# Reading an Antibody's Grip on a Pilus Assembly Protein

The surface covered here is mostly one face of a helix, rich in acidic side chains but broken by an arginine, a histidine and a few greasy residues. A short loop leads into the helix, and the edge of a neighboring strand lies beside it. The target is a pilus assembly protein from Hyphomicrobiales, possibly a single domain of it. The binder is an antibody Fv, a heavy-chain and a light-chain variable domain, each numbered sequentially from its first residue.

Target sequence: MRNATITAFARSTHGTSAVEFALLSPLYFLLMAGMAAYGLYLGTSHSLQQVAADAARAAIAGLSADERHEIALDYVAANAGTYPLIEAEHLTVGARDGEAGRFVVSLDYDARSLPIWNLFDGLPLPQVTIVRRAAIRIGGF

Starting binder sequence: VH: EVQLVESGGGLVQPGRSLKLSCLASGSTFSIYSMKWIRQAPGKGLEWVASISRDGELIYYADTVKGRFTISRDNARNTLYLQMTSLRSEDTALYYCAANKRLPGGFGLQFWGPGTVVTVSS VL: EIVLTQSPTTMAASPGEKVTLNCLASSSVRTVTWYQQKSGASPKLWIYGTSNLASGVPNRFSGSGSGTSYSLAISSMEAEDVATYYCLHEGDDGGLTFGAGTKLELK

This is the structural model for those sequences.
């Protein structure tokens, strides 16, 4: 009687732990997969911001709007593929003088290849096109 | 190295239209920003219009703004200047020129021989 | 609007003579570019970025200047240097301004 009770309790405790693991494991894997997918999206966004900022800094050497435009386009074409998580063929570059004596680099990145879109329907997903801008003051003091 | 040849010049009456072309050969046209420069007979050089290599930045001299349109077709290696409402003051030799990035700056390294536009009644 | 004033309008020099052509800007500019044009020919890029010689330009040529005052100098005039020289400025607004040119002749 004592050994049967201990065995039944041990099996019941073991069975409860197995049910808890079975219920929690899919949720845990979903959270981990979601965190990884969002992390790649955020990492791609961060790399885009760095490309835009670096292109804007390089373009400061330009003495005219046309020269700054040329330098920024050259920078992105030569360097964007060296940044983490960036595929240069998915990138569209805009670079022009903006208001208040600033030069603006705008990058539009088609992020459809990222795994975040293959998660679950109904999740709050970010936009498929990642847009990042960097501005820098032209010349002056 | 790129070679440029302008065409489409001729004699036209004031108020009429004319379209100039500049055909590029020798190297990739799409890596150059392009400019139209004109020179009236016996006079100096005058800038007319500029276009960036991707066509996104376009600039005009005040004397032609609203009348002239610069465009490019990188697939056909051709630069265009559509001229409308032509005036006698537009009479000149029209050059196309390619802006090259050089060590320490930029410059119009490549020029065509020019095409003559005469606007006369 | 920047205006470039070139002086003198016409200049003659003997072979071996030092020549200086001036380009005065109406306000401060960062750099000036120089073009050489021989009679009946297209202009050639001569000096860019104020002081950089374009490809094929003889070492007797030099460019200098800052602010509003720029110059092109020839240390020793040669017959092949006979041409009209234009200075150019490209503004931040993308507009280009040429000077009226200085015609250099052989004395």
């Amino acid at each position: 009687m004592r050994n049967a009770t201990i065995t039944a309790f041990a099996r019941s405790t073991h069975g409860t732990s197995a049910v808890e693991f079975a219920l929690l494991s899919p949720l845990y894997f979903l959270l981990m997969a979601g965190m990884a997918a969002y992390g790649l999206y955020l990492g791609t966004s961060h790399s885009l911001q760095q490309v835009a900022a670096d292109a804007a800094r390089a373009a400061i050497a330009g003495l005219s709007a046309d020269e700054r435009h040329e330098i920024a386009l050259d920078y992105v074409a030569a360097n964007a593929g060296t940044y983490p998580l960036i595929e240069a063929e998915h990138l569209t570059v805009g670079a022009r003088d903006g208001e208040a004596g600033r030069f603006v680099v705008s990058l539009d990145y088609d992020a459809r290849s990222l795994p975040i879109w293959n998660l679950f329907d109904g999740l709050p997903l970010p936009q498929v096109t990642i847009v990042r801008r960097a501005a820098i003051r032209i010349g002056g003091f | 190295e790129v070679q440029l040849v302008e065409s489409g010049g001729g004699l036209v009456q004031p108020g009429r239209s004319l379209k100039l072309s500049c055909l590029a050969s020798g190297s990739t046209f799409s890596i150059y920003s392009m400019k139209w420069i004109r020179q009236a007979p016996g006079k100096g050089l005058e800038w007319v219009a500029s276009i960036s290599r991707d066509g996104e930045l376009i600039y005009y001299a005040d004397t032609v703004k609203g009348r002239f349109t610069i465009s490019r077709d990188n697939a056909r290696n051709t630069l265009y200047l559509q001229m409308t409402s032509l005036r006698s003051e537009d009479t000149a030799l029209y050059y196309c020129a390619a802006n090259k990035r050089l060590p320490g700056g930029f410059g119009l390294q490549f020029w065509g021989p020019g095409t003559v536009v005469t606007v006369s009644s | 609007e920047i205006v470039l004033t070139q002086s003198p309008t016409t200049m003659a020099a003997s072979p071996g003579e030092k020549v200086t052509l001036n380009c005065l800007a109406s306000s401060s500019v960062r750099t000036v570019t120089w073009y050489q044009q021989k009679s009946g020919a297209s202009p050639k890029l001569w000096i860019y970025g104020t002081s950089n010689l374009a490809s094929g330009v003889p070492n007797r040529f030099s460019g200098s200047g800052s602010g509003t005052s720029y110059s092109l100098a020839i240390s020793s005039m040669e017959a092949e240097d006979v041409a009209t020289y234009y200075c150019l400025h490209e503004g931040d607004d993308g507009g280009l301004t040429f000077g009226a040119g200085t015609k250099l002749e052989l004395k």

On the target, the acids are Asp66, Glu67, Glu70 and Asp74; Arg68, His69, Ile71 and Leu73 share the helix with them. Leu63 and Ser64 form the loop, and Ala95 and Arg96 belong to the strand. The heavy-chain covers most of the helix, while the light-chain sits over the loop and the helix start. All structures and verdicts below come from computation; nothing was measured at the bench.

Each step tests replacements on the working design, the best version so far.

## Step 1: heavy-chain Leu57Gly + Phe106Ile

Q: If heavy-chain Leu57Gly + Phe106Ile were made, would you call the predicted result a stronger or weaker binder?

A: Weaker, by prediction. In the working design, Leu57 rests against target His69 and Arg96, and Phe106 lies over Glu67, Glu70 and Ile71. The model finds no reliable placement for the variant, so its new contacts cannot be read. Both replacements shrink a nonpolar side chain, which probably costs contact area, but the pair does not show which matters more. Neither is kept.

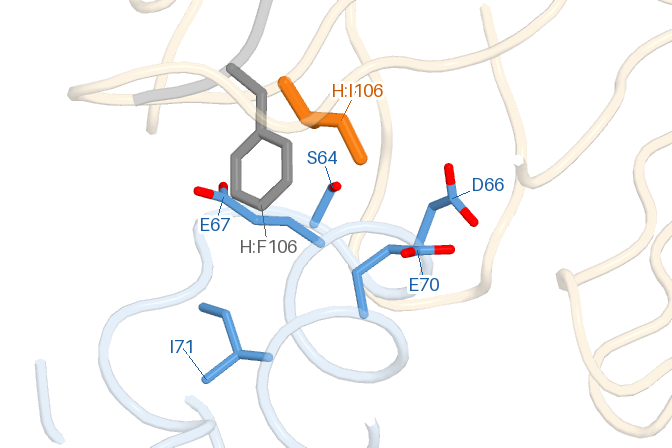
Heavy-chain Phe106Ile, with the old side chain gray, the new one orange and target residues Ser64, Asp66, Glu67, Glu70 and Ile71 blue. Here and below, any dashes link polar atoms that lie close in one sampled model; the description keeps to bonds found in a majority of the models.

## Step 2: heavy-chain Phe106Tyr

Q: If heavy-chain Phe106Tyr went into the binder, would the modelled complex with the target be more or less stable?

A: Less stable, the model predicts. Phe106 covers target Glu67, Glu70 and Ile71. Tyrosine keeps the ring and adds a hydroxyl, yet the variant's pose is too uncertain to show what that group does. A likely reason is that a polar group suits the greasy neighborhood of Ile71 poorly. Phe106 stays.

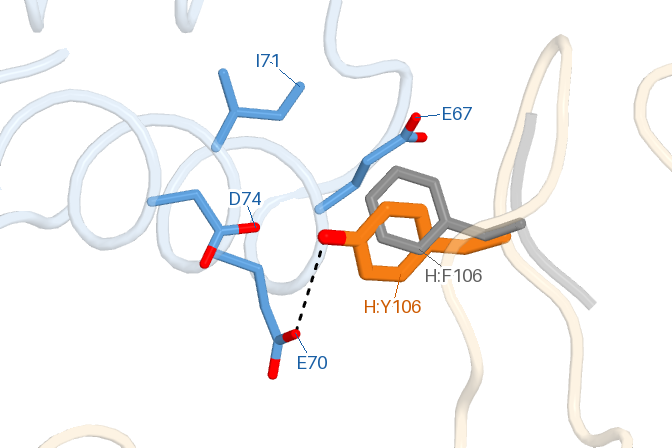
Heavy-chain Phe106Tyr beside target Glu67, Glu70, Ile71 and Asp74.

## Step 3: heavy-chain Tyr59Trp

Q: I was wondering whether you might tell me if the heavy-chain Tyr59Trp change is predicted to make this binder a weaker binder of the target.

A: Not weaker; stronger, in fact, by prediction. Tyr59 only grazes target Ala65 and Asp66, whereas Trp59 settles firmly against both. Elsewhere, heavy-chain Lys35 gains a salt bridge with Asp66, and the backbone of light-chain Asp92 gains a hydrogen bond to Arg68. The larger aromatic surface probably helps fill the space at the helix start. Trp59 joins the working design.

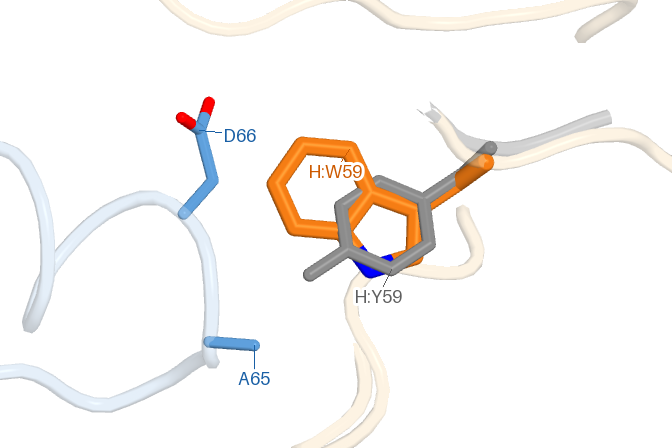
Heavy-chain Tyr59Trp beside target Ala65 and Asp66.

## Step 4: heavy-chain Ser33Asp + light-chain Gly94Ser

Q: State how the heavy-chain Ser33Asp + light-chain Gly94Ser substitution alters the predicted interaction between the binder and the target.

A: The interaction is greatly diminished, according to the model. Ser33 hydrogen-bonds to target Asp66, while Gly94 lightly meets Ser64 and Ala65. No trustworthy arrangement emerges for the variant. Aspartate at 33 would bring negative charge to an acidic patch, so repulsion is a plausible cause, though Gly94Ser may contribute. Both positions revert.

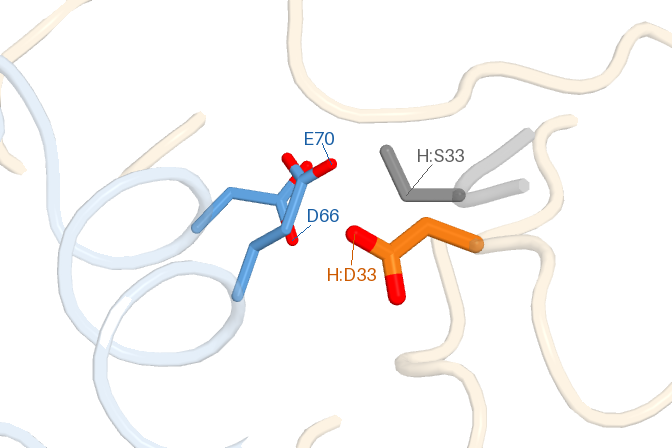
Heavy-chain Ser33Asp beside target Asp66 and Glu70.

## Step 5: light-chain Gly91Ser + Asp92Asn

Q: If light-chain Gly91Ser + Asp92Asn were made, would you call the predicted result a stronger or weaker binder?

A: Stronger, by prediction. Asp92 pairs backbone to backbone with target Ala65, and its backbone also bonds to Arg68. Asn92 keeps both links and adds a side-chain hydrogen bond to Arg68. Residue 91 makes only slight contact before and after, losing its touch on Ala65. Asparagine may suit this spot because it can hydrogen-bond without adding negative charge near the target's acids, but the two replacements were not separated. Both enter the working design.

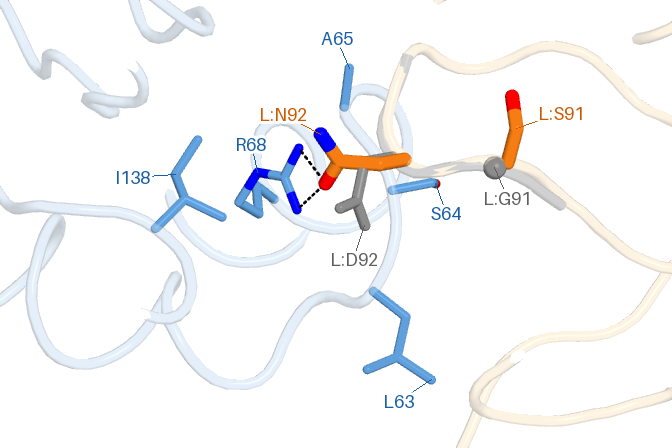
Light-chain Gly91Ser and Asp92Asn beside target Leu63, Ser64, Ala65, Arg68 and Ile138.

## Step 6: heavy-chain Arg53Ser

Q: If heavy-chain Arg53Ser went into the binder, would the modelled complex with the target be more or less stable?

A: Far less stable, the model predicts. Arg53 forms salt bridges with target Glu70 and Asp74 and lies along Leu73. Serine has no charge and little reach, so losing those ion pairs is the likely cost. The variant's own pose is unresolved. Arg53 remains.

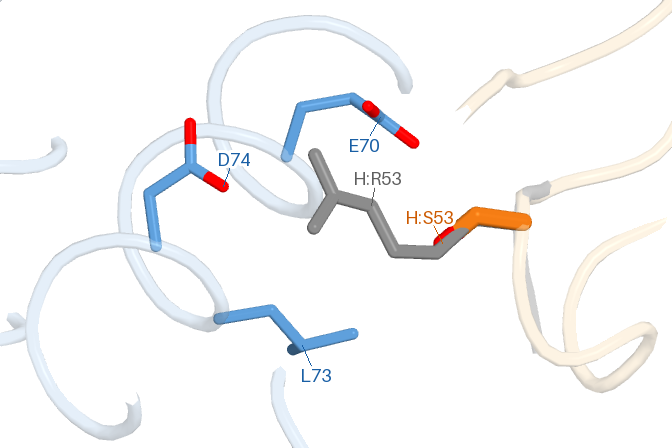
Heavy-chain Arg53Ser, with the variant laid onto the earlier design's pose, beside target Glu70, Leu73 and Asp74.

## Step 7: heavy-chain Glu56Trp + light-chain Thr31Phe + Gly94Asn

Q: I was wondering whether you might tell me if the heavy-chain Glu56Trp + light-chain Thr31Phe + Gly94Asn change is predicted to make this binder a weaker binder of the target.

A: Yes, a weaker binder, by prediction. Yet Trp56 spreads over target His69, Gly94, Ala95 and Arg96, where Glu56 merely brushed Arg96. Phe31 still rests on Leu63, as Thr31 did, and Asn94 has only faint contact with Ser64 and Asp66. Meanwhile, heavy-chain Lys35 loses its salt bridge with Asp66, and Arg53 loses the one with Glu70. Those lost charge pairs may outweigh the added surface. All three replacements are dropped, with no single culprit shown.

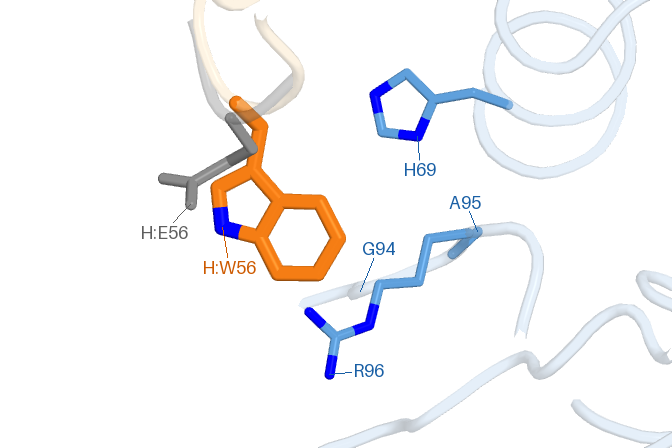
Heavy-chain Glu56Trp beside target His69, Gly94, Ala95 and Arg96.

## Step 8: heavy-chain Leu57Ile + Phe106Tyr

Q: State how the heavy-chain Leu57Ile + Phe106Tyr substitution alters the predicted interaction between the binder and the target.

A: The interaction is greatly diminished, the model suggests. Ile57 touches target His69 and Arg96 just as Leu57 did. Tyr106 gains hydrogen bonds to Asp66 and Glu70 but gives up Ile71, and heavy-chain Arg101 loses its salt bridge with Asp74. The new polar contacts apparently do not repay those losses. The working design is unchanged.

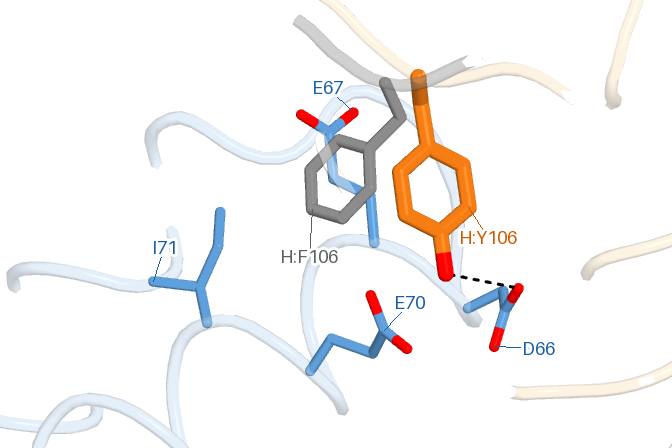
Heavy-chain Phe106Tyr beside target Asp66, Glu67, Glu70 and Ile71.

## Step 9: heavy-chain Asn99Tyr + light-chain Gly94Tyr

Q: If heavy-chain Asn99Tyr + light-chain Gly94Tyr were made, would you call the predicted result a stronger or weaker binder?

A: Much weaker, by prediction. Asn99 makes slight contact with target Asp66, and Gly94 with Ser64 and Ala65. With no dependable pose for the variant, the contacts cannot explain the drop. Crowding by two bulky rings is possible, but unproven. Asn99 and Gly94 return.

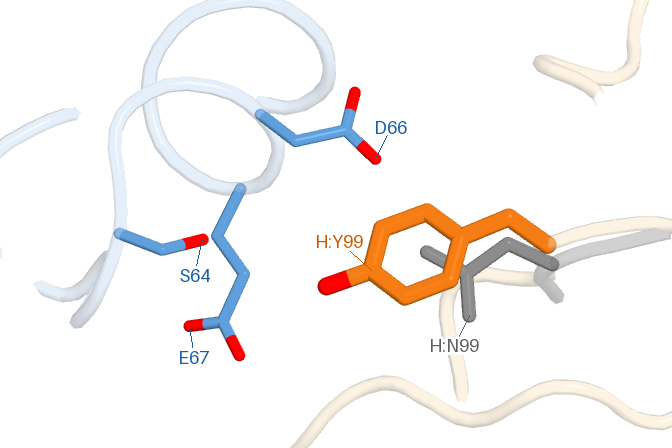
Heavy-chain Asn99Tyr beside target Ser64, Asp66 and Glu67.

## Step 10: heavy-chain Phe106Tyr

Q: If heavy-chain Phe106Tyr went into the current working design, would the modelled complex with the target be more or less stable?

A: Less stable, the model predicts, as in the original background. This time the pose is readable: Tyr106 still lies against target Glu67 and Glu70 but no longer covers Ile71. Heavy-chain Ser33 gains a hydrogen bond to Glu70, and Asp54 gains contact with His69, without rescuing the result. The polar hydroxyl probably fits poorly beside Ile71. Phe106 is retained.

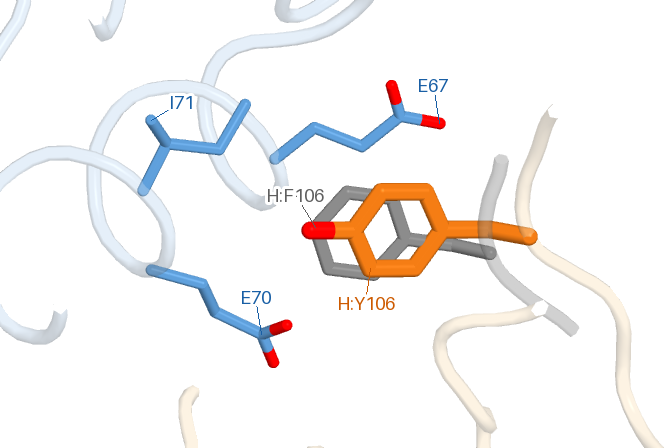
Heavy-chain Phe106Tyr beside target Glu67, Glu70 and Ile71.

## Step 11: heavy-chain Asp54Leu + Arg101Lys + light-chain Arg30Leu

Q: I was wondering whether you might tell me if the heavy-chain Asp54Leu + Arg101Lys + light-chain Arg30Leu change is predicted to make this binder a weaker binder of the target.

A: Yes, a far weaker binder, by prediction. Asp54 hydrogen-bonds to target His69 and touches Leu73; Arg101 lies on Ile71 and pairs with Asp74; light-chain Arg30 covers Leu63. The variant has no reliable pose. Leucine at 54 cannot make the side-chain hydrogen bond, a probable part of the loss, but the three effects are tangled. None is adopted.

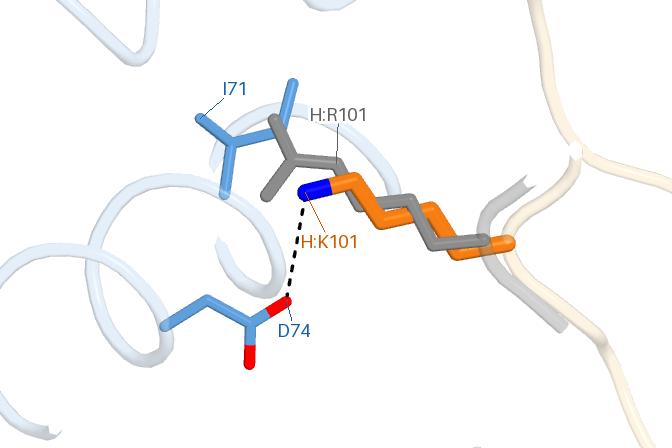
Heavy-chain Arg101Lys beside target Ile71 and Asp74.

## Step 12: light-chain Arg30Tyr + Ser91Pro

Q: State how the light-chain Arg30Tyr + Ser91Pro substitution alters the predicted interaction between the binder and the target.

A: The interaction is greatly diminished, according to the model. Tyr30 still rests on target Leu63, as Arg30 did, and Pro91 keeps the same faint touch on Leu63 and Ser64. The only listed loss is heavy-chain Ser33's contact with Glu70. These contacts do not account for so large a fall. Arg30 and Ser91 stay.

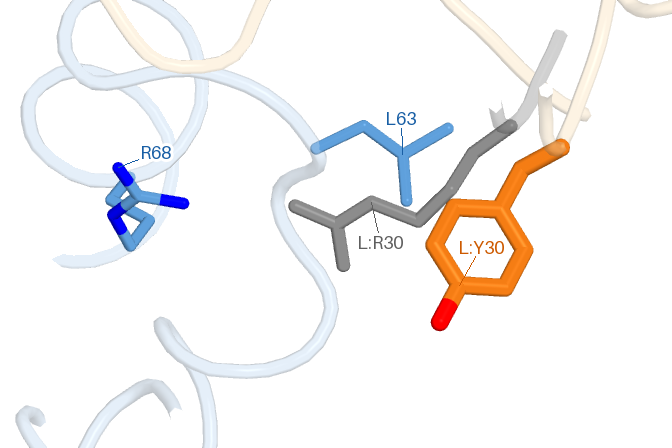
Light-chain Arg30Tyr beside target Leu63 and Arg68.

## Step 13: heavy-chain Asp54Leu

Q: If heavy-chain Asp54Leu were made, would you call the predicted result a stronger or weaker binder?

A: Weaker, by prediction. Asp54's hydrogen bond to target His69 and its contact with Leu73 both vanish, and Leu54 finds no lasting partner. Heavy-chain Glu56 moves in on His69, and Ser33 bonds to Glu70, but neither makes up the difference. Losing a polar partner for His69 is the likely reason. Asp54 stays.

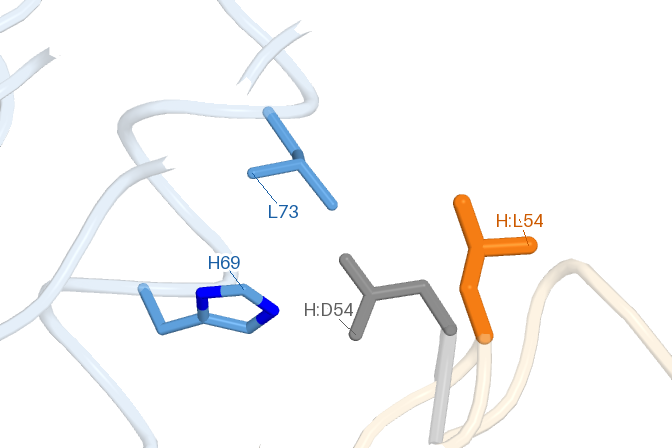
Heavy-chain Asp54Leu beside target His69 and Leu73.

## Step 14: heavy-chain Tyr32Arg + Arg53Ser + Asn99Arg

Q: If heavy-chain Tyr32Arg + Arg53Ser + Asn99Arg went into the binder, would the modelled complex with the target be more or less stable?

A: More stable, the model predicts. Tyr32 had no steady contact; Arg32 pairs with target Asp74 and lies against Glu70. Arg99 forms salt bridges with Asp66 and Glu67, where Asn99 barely reached Asp66. Ser53 gives up Arg53's salt bridges but hydrogen-bonds to Glu70 through both side chain and backbone. The two new arginines probably offset the charge lost at 53, which was costly when removed alone. All three replacements are carried forward together.

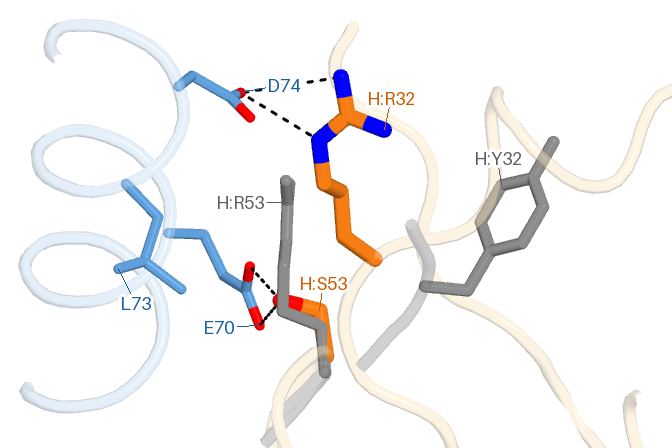
Heavy-chain Tyr32Arg and Arg53Ser beside target Glu70, Leu73 and Asp74.

## What this target wants from a binder

The best design overall is the one from step 14, predicted to be far better than the start. It carries heavy-chain Tyr32Arg, Arg53Ser, Tyr59Trp and Asn99Arg, with light-chain Gly91Ser and Asp92Asn.

Final binder sequence: VH: EVQLVESGGGLVQPGRSLKLSCLASGSTFSIRSMKWIRQAPGKGLEWVASISSDGELIWYADTVKGRFTISRDNARNTLYLQMTSLRSEDTALYYCAARKRLPGGFGLQFWGPGTVVTVSS VL: EIVLTQSPTTMAASPGEKVTLNCLASSSVRTVTWYQQKSGASPKLWIYGTSNLASGVPNRFSGSGSGTSYSLAISSMEAEDVATYYCLHESNDGGLTFGAGTKLELK

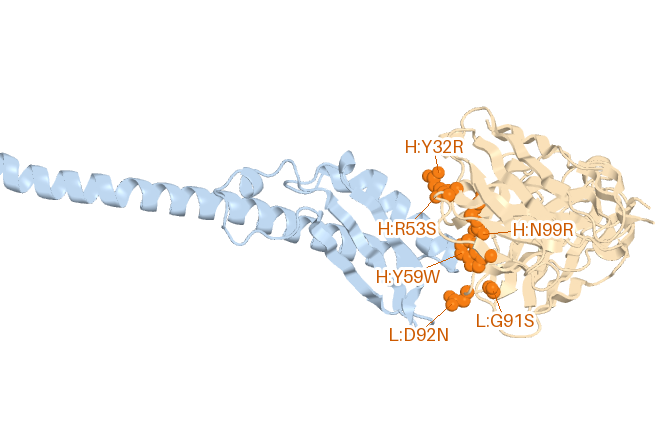
The whole final complex, with the target pale blue, the binder pale orange and the side chains that differ from the start as orange spheres.

The predictions favor positive charge facing the acidic helix. In the final model, heavy-chain Arg32, Arg99, Arg101 and Lys35 all pair with target acids. Arg53 could be given up only alongside the new arginines, and that trio was never split. Extra negative charge at heavy-chain 33 looks unwise, though it was tested only with a second replacement. Asp54 is a useful exception, since it faces His69, and replacing it with leucine alone was unfavorable.

Greasy spots want fitted nonpolar groups. Phe106 is preferred over tyrosine, which failed alone in two backgrounds; isoleucine also fared badly, but only in a pair. Trp59 is the clearest single gain. Leu57 seems worth keeping, although both its alternatives were tested alongside changes at 106.

On the light-chain, Asn92 is a promising partner for Arg68, with credit shared with Ser91. Replacements at Arg30 and Gly94 appeared only in unfavorable combinations, so caution there is sensible rather than proven. Finally, added contact is no guarantee: Trp56 touched more of the target in a design that was still predicted to be weaker.